Editing an antibody against CCR4-NOT transcription complex subunit 3 like protein

The target is CCR4-NOT transcription complex subunit 3 like protein, from Protostomia.

Target sequence, possibly a single domain: MQIRREIERCLKKVSEGVETFEDIWQKVHNATNTNQKEKYEADLKKEIKKLQRLRDQIKTWMASIKN

Starting antibody Fv, with heavy (HC) and light (LC) chains each numbered sequentially: VH: QVQLVQSGAEVKKPGSSVKVSCKASGGSLSNSRVSWVRQAPGQGLEWMGWISVRRGRTNYAQKFQGRVIITADESSNTAYMELNSLKSEDTAVYYCAKEDFDFTISDELIIYYYLAIWGQGTMVTVSS VL: DIVLTQTPLSLPVSLGDQASISCRSSQSLLDGDGDNYLHWYLQKPGQSPKLLIYKASNRASGVPDRFSGSGSGTDFTLKISRVEAEDLGVYFCSQSNGYLPYTFGAGTKLELK

Predicted starting complex, target first:
């Protein structure tokens, strides 16, 4: 498996995830009722966890090619 | 490696409008912000606004609110800046810049943006 | 708006000198998790600006290690350990708080004596 190609694929996913996070963040701040706000806050938490996994995976791959 | 190529220099009369293009190659703008920054002759840098290309969200500096329109066409990988009601004070080099980011995660996600890649600049001269 | 004040505005040097450029912010740039929203750009004569340092101390790709950034909160410094001819130009500090307009310092011109 080409580790560099996997890193590039994950970096693209990180960029897309940041834009998705910013969209959801805006929806939380524009929400007009409590149920809607809670749904978007849950969606934010899911997106943050996804970004965290992607960063951890990239760090692992970067460490493996450093040597 | 992303490169930004801007449209050519323009000479405009007061009261008219200008639209500058910024085309990316070597990478997509879709998941990026593009900022526009201008520099009057012999002066410093002045941020005008950004666009989130795929999402269409914009943020304009208050000084330009109502006069600037920043747009993007994802399919052509091109961002645009239009400045209306031109004055002689708008004579400047106009730059586009692709933003990059870093982020940290603790209890919240914090995103840090910076102007990573700049276009070559477009001179706009406003004179009667 | 956050005002960034650079000193000096002009910095004459000889090749091989050390150079030090200051940027002071009207508000703390240490928001969030302890990182600083302060970046440095170099504009060489006749060229567009180029990213040099992001988040106060991180060198951008391809930037030589003779460039270093330091500071936190309101006081930041860019140092060049040994000035080379390719380093001449105007240095700008900038801040990009995601909720406020991005702003730039007035610039510091690094030039030969």
């Amino acid at each position: 498996m080409q580790i560099r190609r996997e890193i590039e694929r994950c970096l693209k996913k990180v960029s897309e995830g940041v834009e998705t996070f910013e969209d959801i963040w805006q929806k939380v701040h524009n929400a007009t009722n409590t149920n809607q706000k809670e749904k978007y806050e849950a969606d934010l938490k899911k997106e943050i966890k996804k970004l965290q996994r992607l960063r951890d995976q990239i760090k692992t791959w970067m460490a493996s090619i450093k040597n | 490696q992303v490169q930004l190529v801007q449209s050519g220099a323009e000479v405009k009369k007061p009261g008219s409008s200008v639209k500058v293009s910024c085309k990316a190659s070597g990478g997509s703008l879709s998941n990026s912000r593009v900022s526009w920054v201008r520099q009057a002759p012999g002066q410093g840098l002045e941020w005008m606004g950004w666009i989130s290309v795929r999402r269409g969200r914009t943020n304009y500096a208050q000084k330009f609110q109502g006069r600037v329109i920043i747009t993007a066409d994802e399919s052509s990988n091109t961002a645009y800046m239009e400045l209306n009601s031109l004055k002689s004070e708008d004579t400047a080099v106009y730059y586009c810049a692709k933003e990059d980011f870093d982020f940290t995660i603790s209890d919240e996600l914090i995103i840090y943006y910076y102007l990573a890649i700049w276009g070559q600049g477009t001179m706009v001269t406003v004179s009667s | 708006d956050i005002v960034l004040t650079q000193t000096p505005l002009s910095l004459p040097v000889s090749l091989g000198d050390q150079a030090s450029i200051s940027c002071r912010s009207s508000q703390s740039l240490l928001d969030g998790d302890g990182d600083n929203y302060l970046h440095w750009y170099l504009q060489k004569p006749g060229q567009s600006p180029k990213l040099l340092i992001y988040k106060a101390s991180n060198r951008a790709s391809g930037v030589p290690d003779r460039f270093s950034g330091s500071g936190s909160g309101t006081d930041f410094t860019l140092k060049i350990s040994r000035v080379e001819a390719e380093d001449l130009g105007v240095y700008f500090c900038s801040q990009s708080n995601g909720y406020l307009p991005y702003t730039f310092g007035a610039g510091t011109k690094l030039e030969l004596k």

Every structure and binding effect described here is a computational prediction, not a measurement.

Round 1 makes HC R55K + HC F101L. In CDR-H2, HC R55 lies against target E19, hydrogen-bonds to T20 and forms a salt bridge with D23. In CDR-H3, HC F101 covers target V14, S15 and V18. The predicted effect is a looser hold on the target. The model cannot place this variant reliably, but lysine may not reproduce arginine's spread of hydrogen bonds, and leucine offers less surface than a ring.

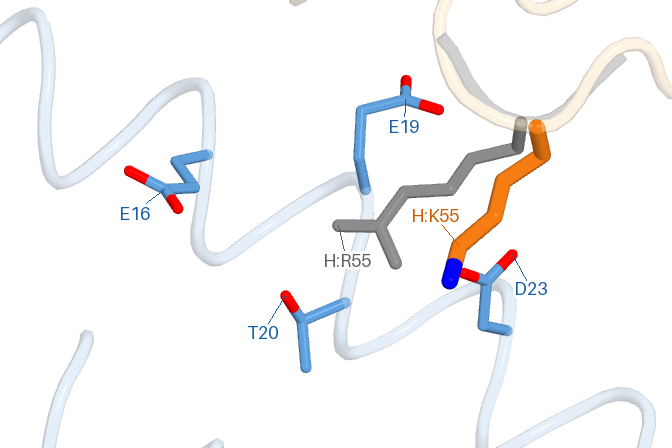
HC R55K is overlaid on the parent's pose near target E16, E19, T20 and D23, with the old side chain gray, the new one orange and target residues blue. The close-ups each come from a single predicted structure, whose polar contacts are dashed; the discussion ignores those that don't recur across predictions.

Round 2 tries HC T104E + HC I111R, both in CDR-H3. The threonine only grazes the target's R55, while the isoleucine rests on target V18, F21 and E22. For predicted binding, the pair is harmful. No dependable structure emerges. Although each new charge has an opposite charge nearby, putting arginine against valine and phenylalanine may cost more than a salt bridge would repay.

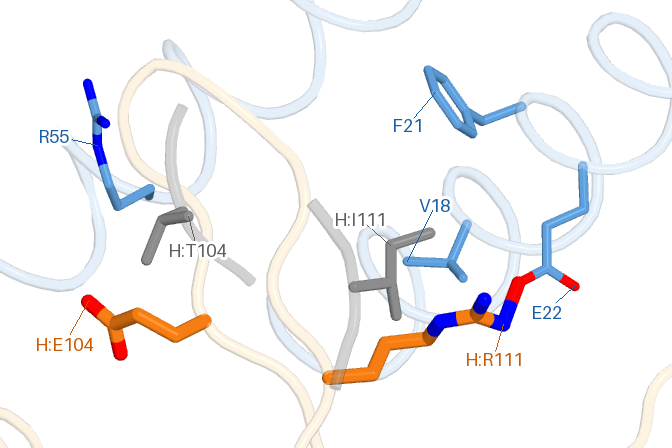
HC T104E + HC I111R are shown with target V18, F21, E22 and R55.

Round 3 combines HC N31G + HC I105L + HC L109I. HC N31, in CDR-H1, touches target S15 and E16. In CDR-H3, HC I105 meets target Q52, and HC L109 meets target F21 and I48. Computed binding comes out weaker than for the parent sequence. The new contacts are uncertain. Glycine removes a side chain and loosens the backbone, while the other edits move a branch point, so any of them could disturb the fit.

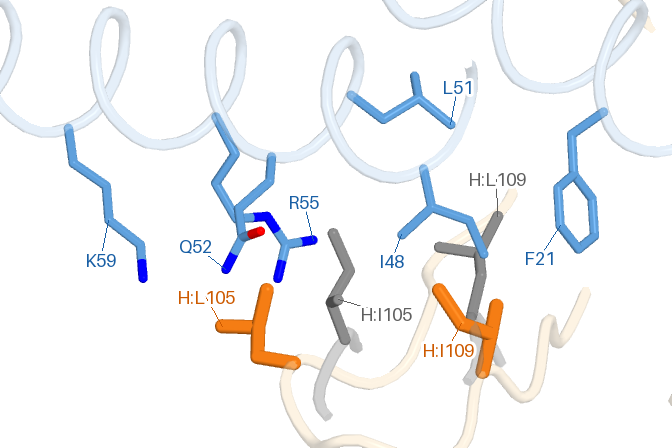
HC I105L + HC L109I are overlaid on the parent's pose beside target F21, I48, L51, Q52, R55 and K59.

Round 4 makes HC N31T + HC R55L, replacing the asparagine beside target S15 and E16 and the arginine bonded to target T20 and D23. From what the model says, this likely diminishes binding. The geometry is unresolved, but leucine's side chain can form neither a hydrogen bond nor a salt bridge, a plausible handicap on this acidic surface.

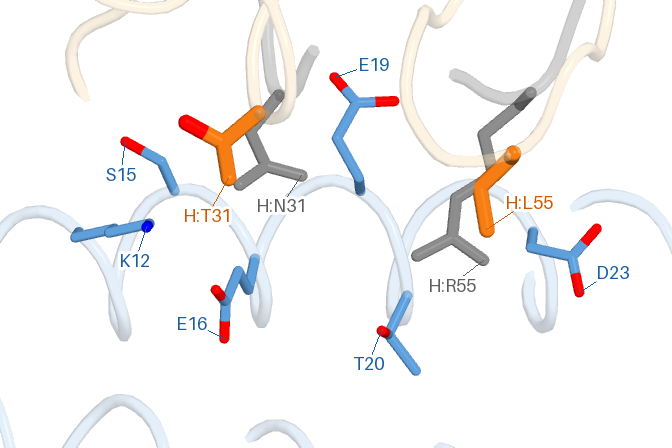
HC N31T + HC R55L appear with target K12, S15, E16, E19, T20 and D23.

Round 5 tests HC R57Y + HC L109M. HC R57, in CDR-H2, forms salt bridges with target E19, E22 and D23, and HC L109 sits on target F21 and I48. The modelled hold on the target becomes looser. There is no trustworthy pose to inspect. Losing a positive charge amid these carboxylates is a reasonable suspect, though the flexible methionine may also contribute.

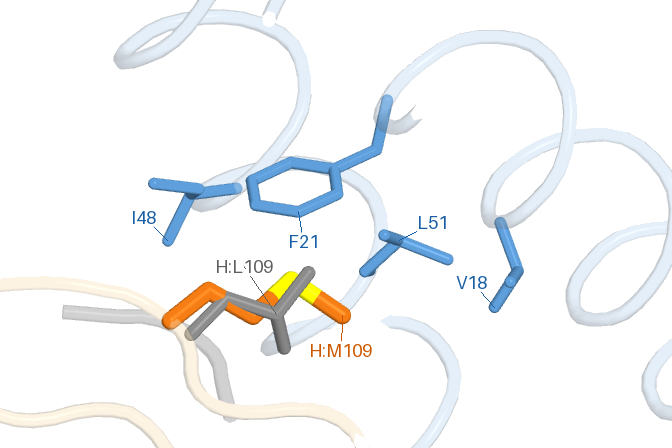
HC L109M is shown with target V18, F21, I48 and L51.

Round 6 introduces HC R54H + HC F103H. HC R54, in CDR-H2, brushes target E16, and HC F103, in CDR-H3, leans on target V14, L51 and R55. The edits are predicted to harm binding. Where the histidines settle is unclear. Histidine is mostly uncharged yet polar, so it may substitute poorly both for a cation and for a hydrophobic ring.

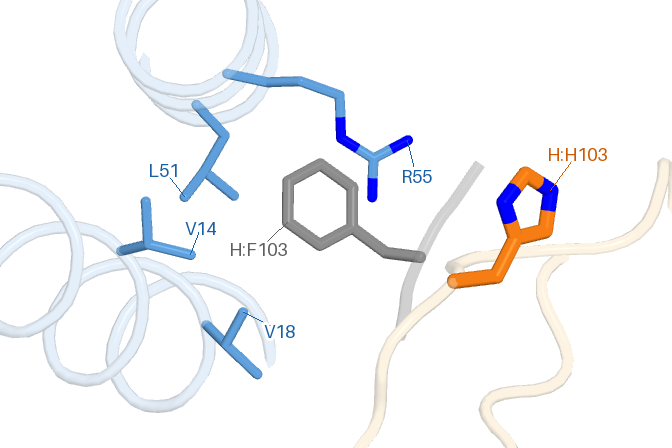
HC F103H is overlaid on the parent's pose among target V14, V18, L51 and R55.

Round 7 makes HC N31M + HC R57N + HC F101I. On the target, the old residues contact S15 and E16, the acidic cluster of E19, E22 and D23, and the patch of V14, S15 and V18, respectively. Predicted binding is weaker than for the parent sequence. The model offers no firm arrangement. As in round 5, the charge at HC 57 disappears, which suggests a shared cause without isolating it.

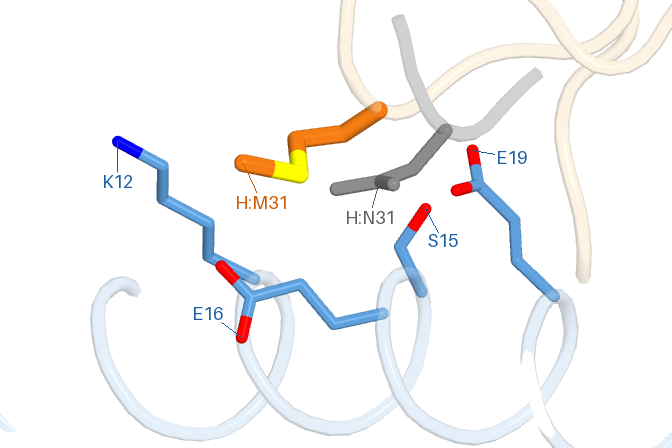
HC N31M appears beside target K12, S15, E16 and E19.

Round 8 tries HC I111P + HC Y113R in CDR-H3. The isoleucine covers target V18, F21 and E22, and the tyrosine touches and hydrogen-bonds to that same E22. According to the model, this likely diminishes binding greatly. New contacts cannot be assigned. Proline restricts the backbone and lacks an amide hydrogen, so it may distort the loop, although the arginine could share the blame.

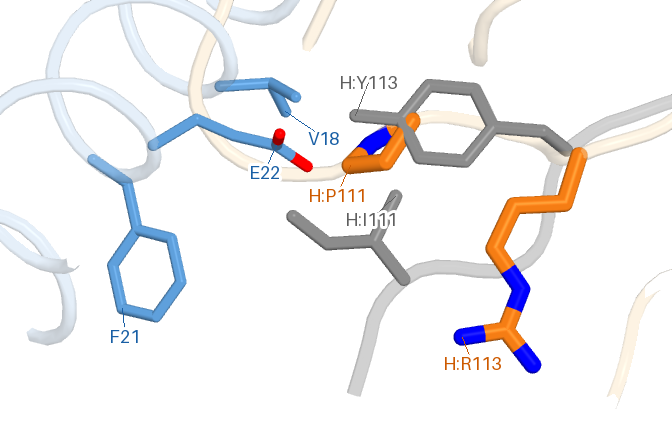
HC I111P + HC Y113R are overlaid on the parent's pose with target V18, F21 and E22.

Round 9 combines HC S52K + HC F101H + LC Y99S. HC S52, in CDR-H2, hydrogen-bonds to target E19, HC F101 covers target V14, S15 and V18, and LC Y99, in CDR-L3, rests against target W25. The expected effect is a looser hold. With no reliable placement, one tentative reading is that histidine and serine give up too much nonpolar contact.

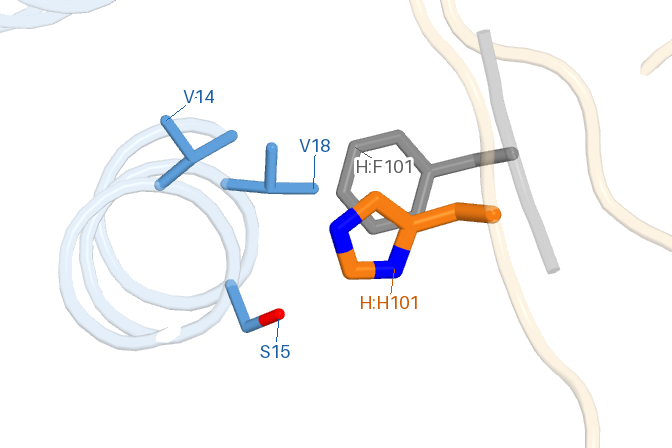
HC F101H is shown with target V14, S15 and V18.

Round 10 makes HC S52Y + LC Y99K, again replacing the serine bonded to target E19 and the tyrosine against target W25. For predicted binding, the pair is beneficial, and it enters the parent sequence. HC Y52 lies across target E16 and E19 and hydrogen-bonds to E16, while LC K99 keeps contact with target W25. HC N31 trades its packing on target S15 and E16 for hydrogen bonds and reaches target K12, and HC R33 loses its salt bridge to target E22. Tyrosine probably fills space that serine leaves open, and lysine's long hydrocarbon stem suits a tryptophan ring, but the credit cannot be divided.

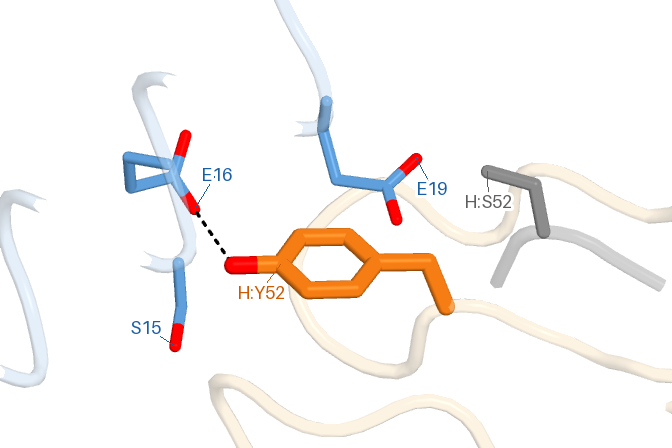
HC S52Y is shown with target S15, E16 and E19.

Round 11 tests HC L109V + LC K99S. The leucine now touches target F21, I48 and L51, and the lysine touches target W25. Computed binding comes out weaker than for the parent sequence. HC V109 keeps target F21 and L51 but misses I48, and LC S99 makes no lasting contact. HC N31, HC R54 and HC R55 lose interactions with target E16. Together these losses may outweigh new contacts from HC R33 to target E22 and from HC I105 to target R55.

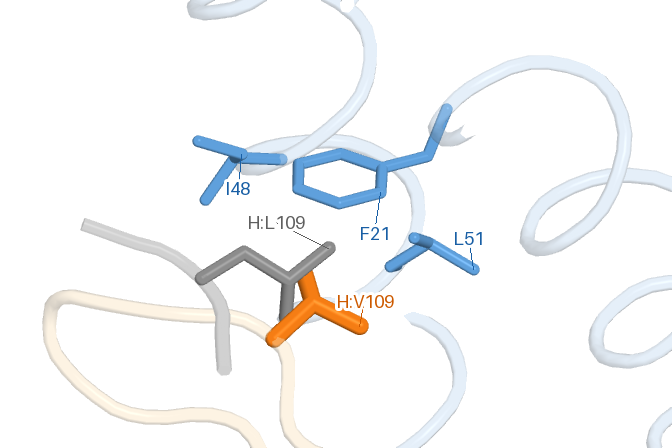
HC L109V appears with target F21, I48 and L51.

Round 12 makes HC F103V + HC L109V. The phenylalanine lies on target V14 and R55, and the leucine on target F21, I48 and L51. From what the model says, this likely enhances binding greatly, and both edits are carried forward. HC V103 now meets target V18, while HC V109 retains the leucine's partners. Between them, HC I105 gains packing and a backbone hydrogen bond with target R55, and HC S106 gains a backbone hydrogen bond to target Q52. Some contacts lapse, including the hydrogen bond from HC Y113 to target E22. The smaller side chains may let the loop settle closer to the helices. Since round 11 also contains HC L109V, that edit's value probably depends on its company.

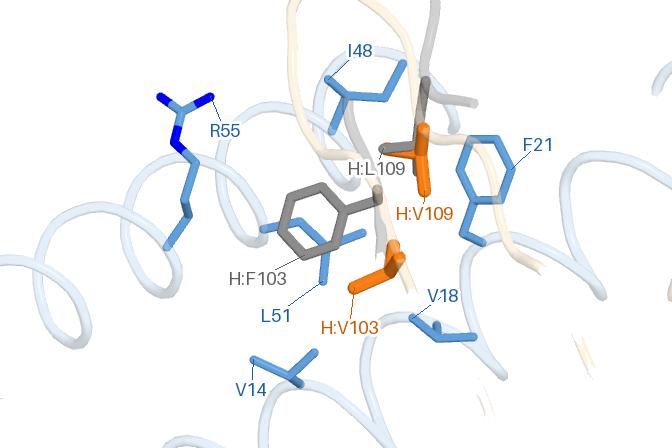
HC F103V + HC L109V are shown among target V14, V18, F21, I48, L51 and R55.

Round 13 tries HC N31L + HC Y113H + LC K99S. Here HC N31 touches target K12, HC Y113 only skims target V18, E19 and E22, and LC K99 contacts target W25 and forms a salt bridge with E22. The predicted hold is neither clearly tighter nor looser, so the parent sequence stays. HC L31 spans target K12, S15 and E16, HC H113 hydrogen-bonds to target E22, and LC S99 keeps only target W25. The gains may roughly cancel the lost salt bridge.

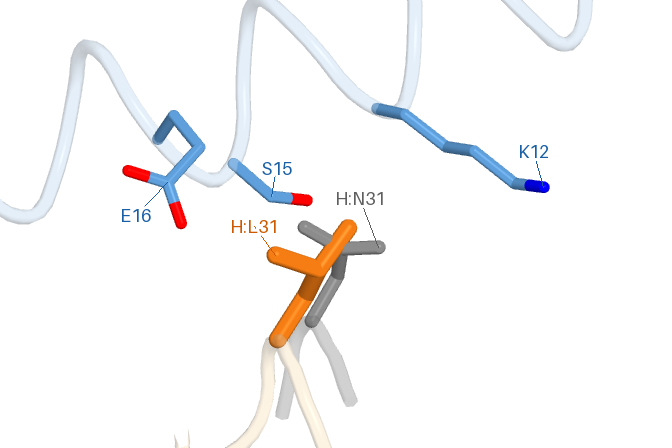
HC N31L appears with target K12, S15 and E16.

Round 14 makes HC Y52F + HC S106I. The tyrosine covers target E16 and E19 and hydrogen-bonds to E16, while the serine's backbone bonds to target Q52. For predicted binding, the pair is very harmful. The complex is too uncertain to read. Phenylalanine lacks the hydroxyl that suits these glutamates, and isoleucine may crowd a closely seated loop, so either could be responsible.

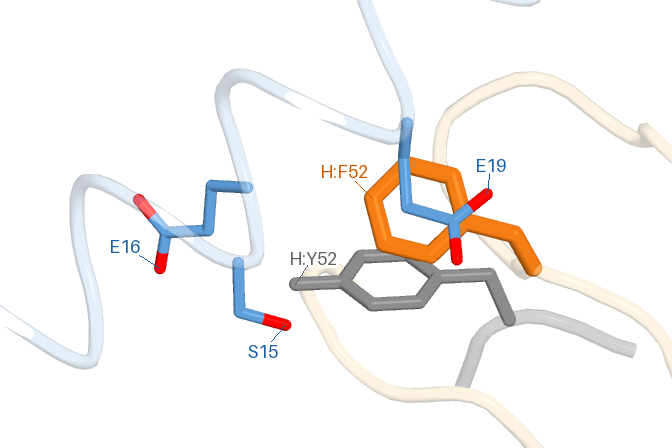
HC Y52F is shown beside target S15, E16 and E19.

Round 15 tests HC R33H + LC K99L. HC R33, in CDR-H1, now forms salt bridges with target E19 and E22, and LC K99 pairs with target E22 while touching W25. Computed binding comes out far weaker than for the parent sequence. No convincing pose is found, but removing both positive charges around target E22 is a plausible cause.

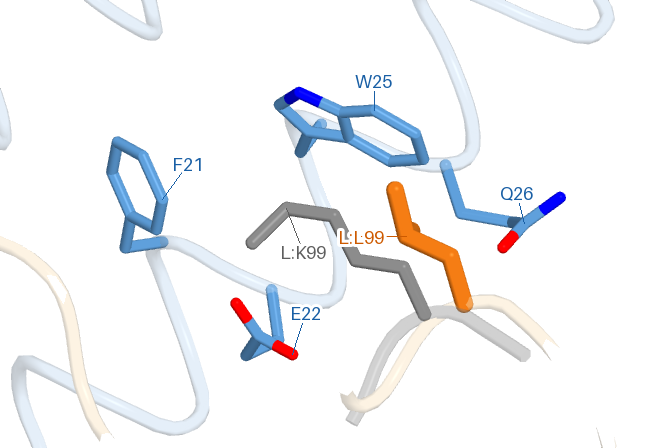
LC K99L is overlaid on the parent's pose near target F21, E22, W25 and Q26.

Round 16 combines HC R33A + HC Y52R + HC V109L. The old arginine pairs with target E19 and E22, the tyrosine covers target E16 and E19, and the valine meets target F21, I48 and L51. The model indicates that this likely diminishes binding sharply. It leaves the new contacts undetermined. An arginine at HC 52 apparently cannot make up for the combined changes, and the returning leucine may unseat the loop.

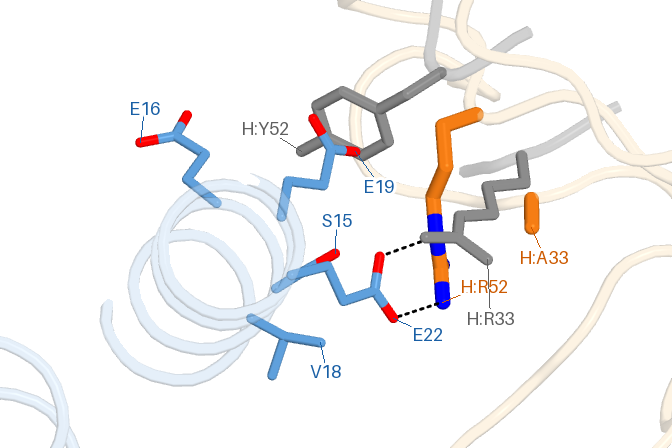
HC R33A + HC Y52R appear with target S15, E16, V18, E19 and E22.

Round 17 makes HC S28T + HC Y52S + HC S106G. HC S28, in CDR-H1, has no stable target contact, HC Y52 engages target E16 and E19, and the HC S106 backbone bonds to target Q52. The modelled hold is much looser. HC T28 remains unengaged and HC G106 preserves the backbone bond, but HC S52 scarcely reaches target E19. Salt bridges from HC R55 to target E16 and from LC K99 to target E22 also vanish. Losing the tyrosine seems the likeliest cause, though glycine's flexibility could add to it.

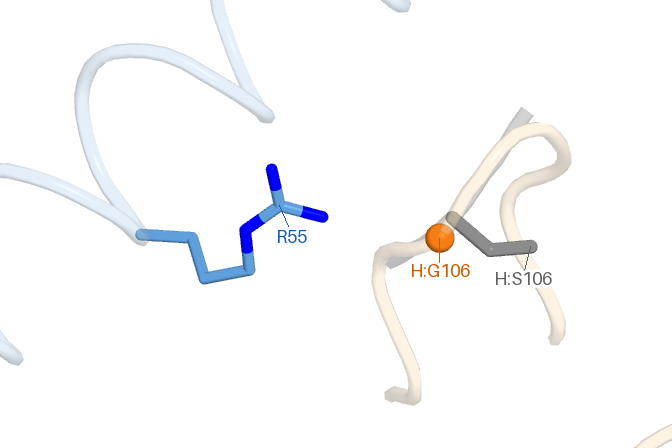
HC S106G is shown with target R55.

Round 18 tries HC N31L + HC I111V + HC Y113H. The asparagine touches target K12, the isoleucine covers target V18, F21 and E22, and the tyrosine lightly brushes target V18, E19 and E22. For predicted binding, the set is beneficial, and it is kept. HC L31 again spans target K12, S15 and E16, and HC H113 hydrogen-bonds to target E22. HC V111 holds target V18 and E22 but releases F21, while salt bridges from HC R33 to target E19 and from HC R57 to target D23 drop out. This variant differs from that of round 13 only in having HC V111 and retaining LC K99, so either or both may explain its advantage. The contacts do not settle which.

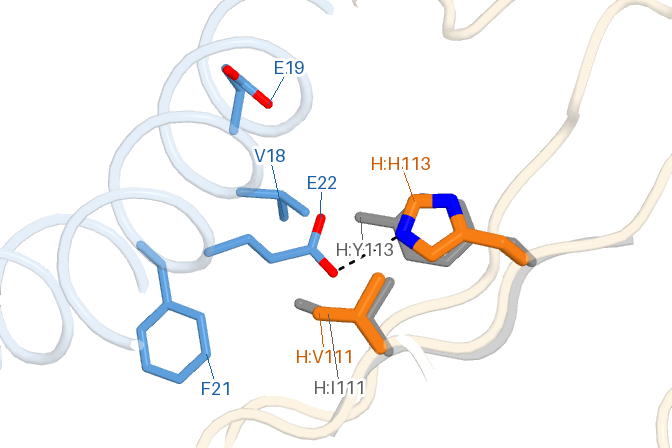
HC I111V + HC Y113H are shown with target V18, E19, F21 and E22.

The best design overall comes from round 18 and is predicted to bind far better than the start, with a confidently modelled interface. It carries HC N31L + HC S52Y + HC F103V + HC L109V + HC I111V + HC Y113H + LC Y99K.

Final sequence: VH: QVQLVQSGAEVKKPGSSVKVSCKASGGSLSLSRVSWVRQAPGQGLEWMGWIYVRRGRTNYAQKFQGRVIITADESSNTAYMELNSLKSEDTAVYYCAKEDFDVTISDEVIVYHYLAIWGQGTMVTVSS VL: DIVLTQTPLSLPVSLGDQASISCRSSQSLLDGDGDNYLHWYLQKPGQSPKLLIYKASNRASGVPDRFSGSGSGTDFTLKISRVEAEDLGVYFCSQSNGKLPYTFGAGTKLELK

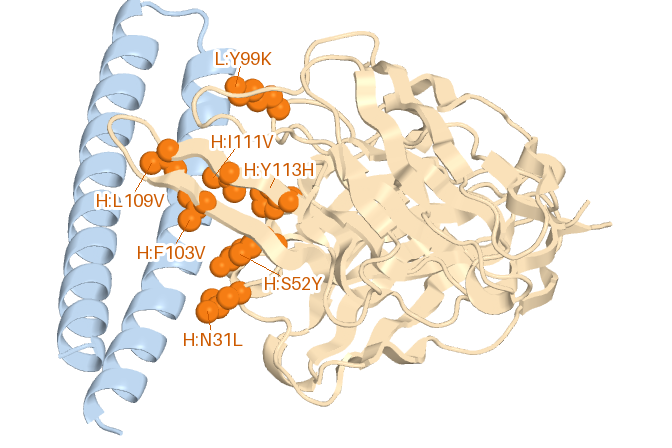
The whole final complex is shown with the target pale blue, the binder pale orange and side chains that differ from the start as orange spheres.

The predictions favor a binder that meets the target's acidic stretch, E16, E19, E22 and D23, with positive charges and hydrogen-bond donors. Arginines at HC 33, HC 54 and HC 57 supply salt bridges, HC R55 bonds to target T20, and histidine at HC 113 bonds to target E22. Tyrosine is favored at HC 52, against target E19. Leucine at HC 31 fits along target K12, S15 and E16, and lysine at LC 99 offers a long side chain to target W25.

Against the hydrophobic surface of target V18, F21, I48 and L51, the predictions favor a close-fitting, largely nonpolar CDR-H3. It has phenylalanine at HC 101, isoleucine at HC 105 and compact valines at HC 103, HC 109 and HC 111, with the backbone of HC 105 and HC 106 bonding to target R55 and Q52. Because the edits come in groups, single-position preferences remain inferences. With that caution, the predictions argue against stripping arginines from the acidic stretch, replacing HC Y52, putting polar or charged groups on the hydrophobic surface, and introducing proline at HC 111 or bulk at HC 106.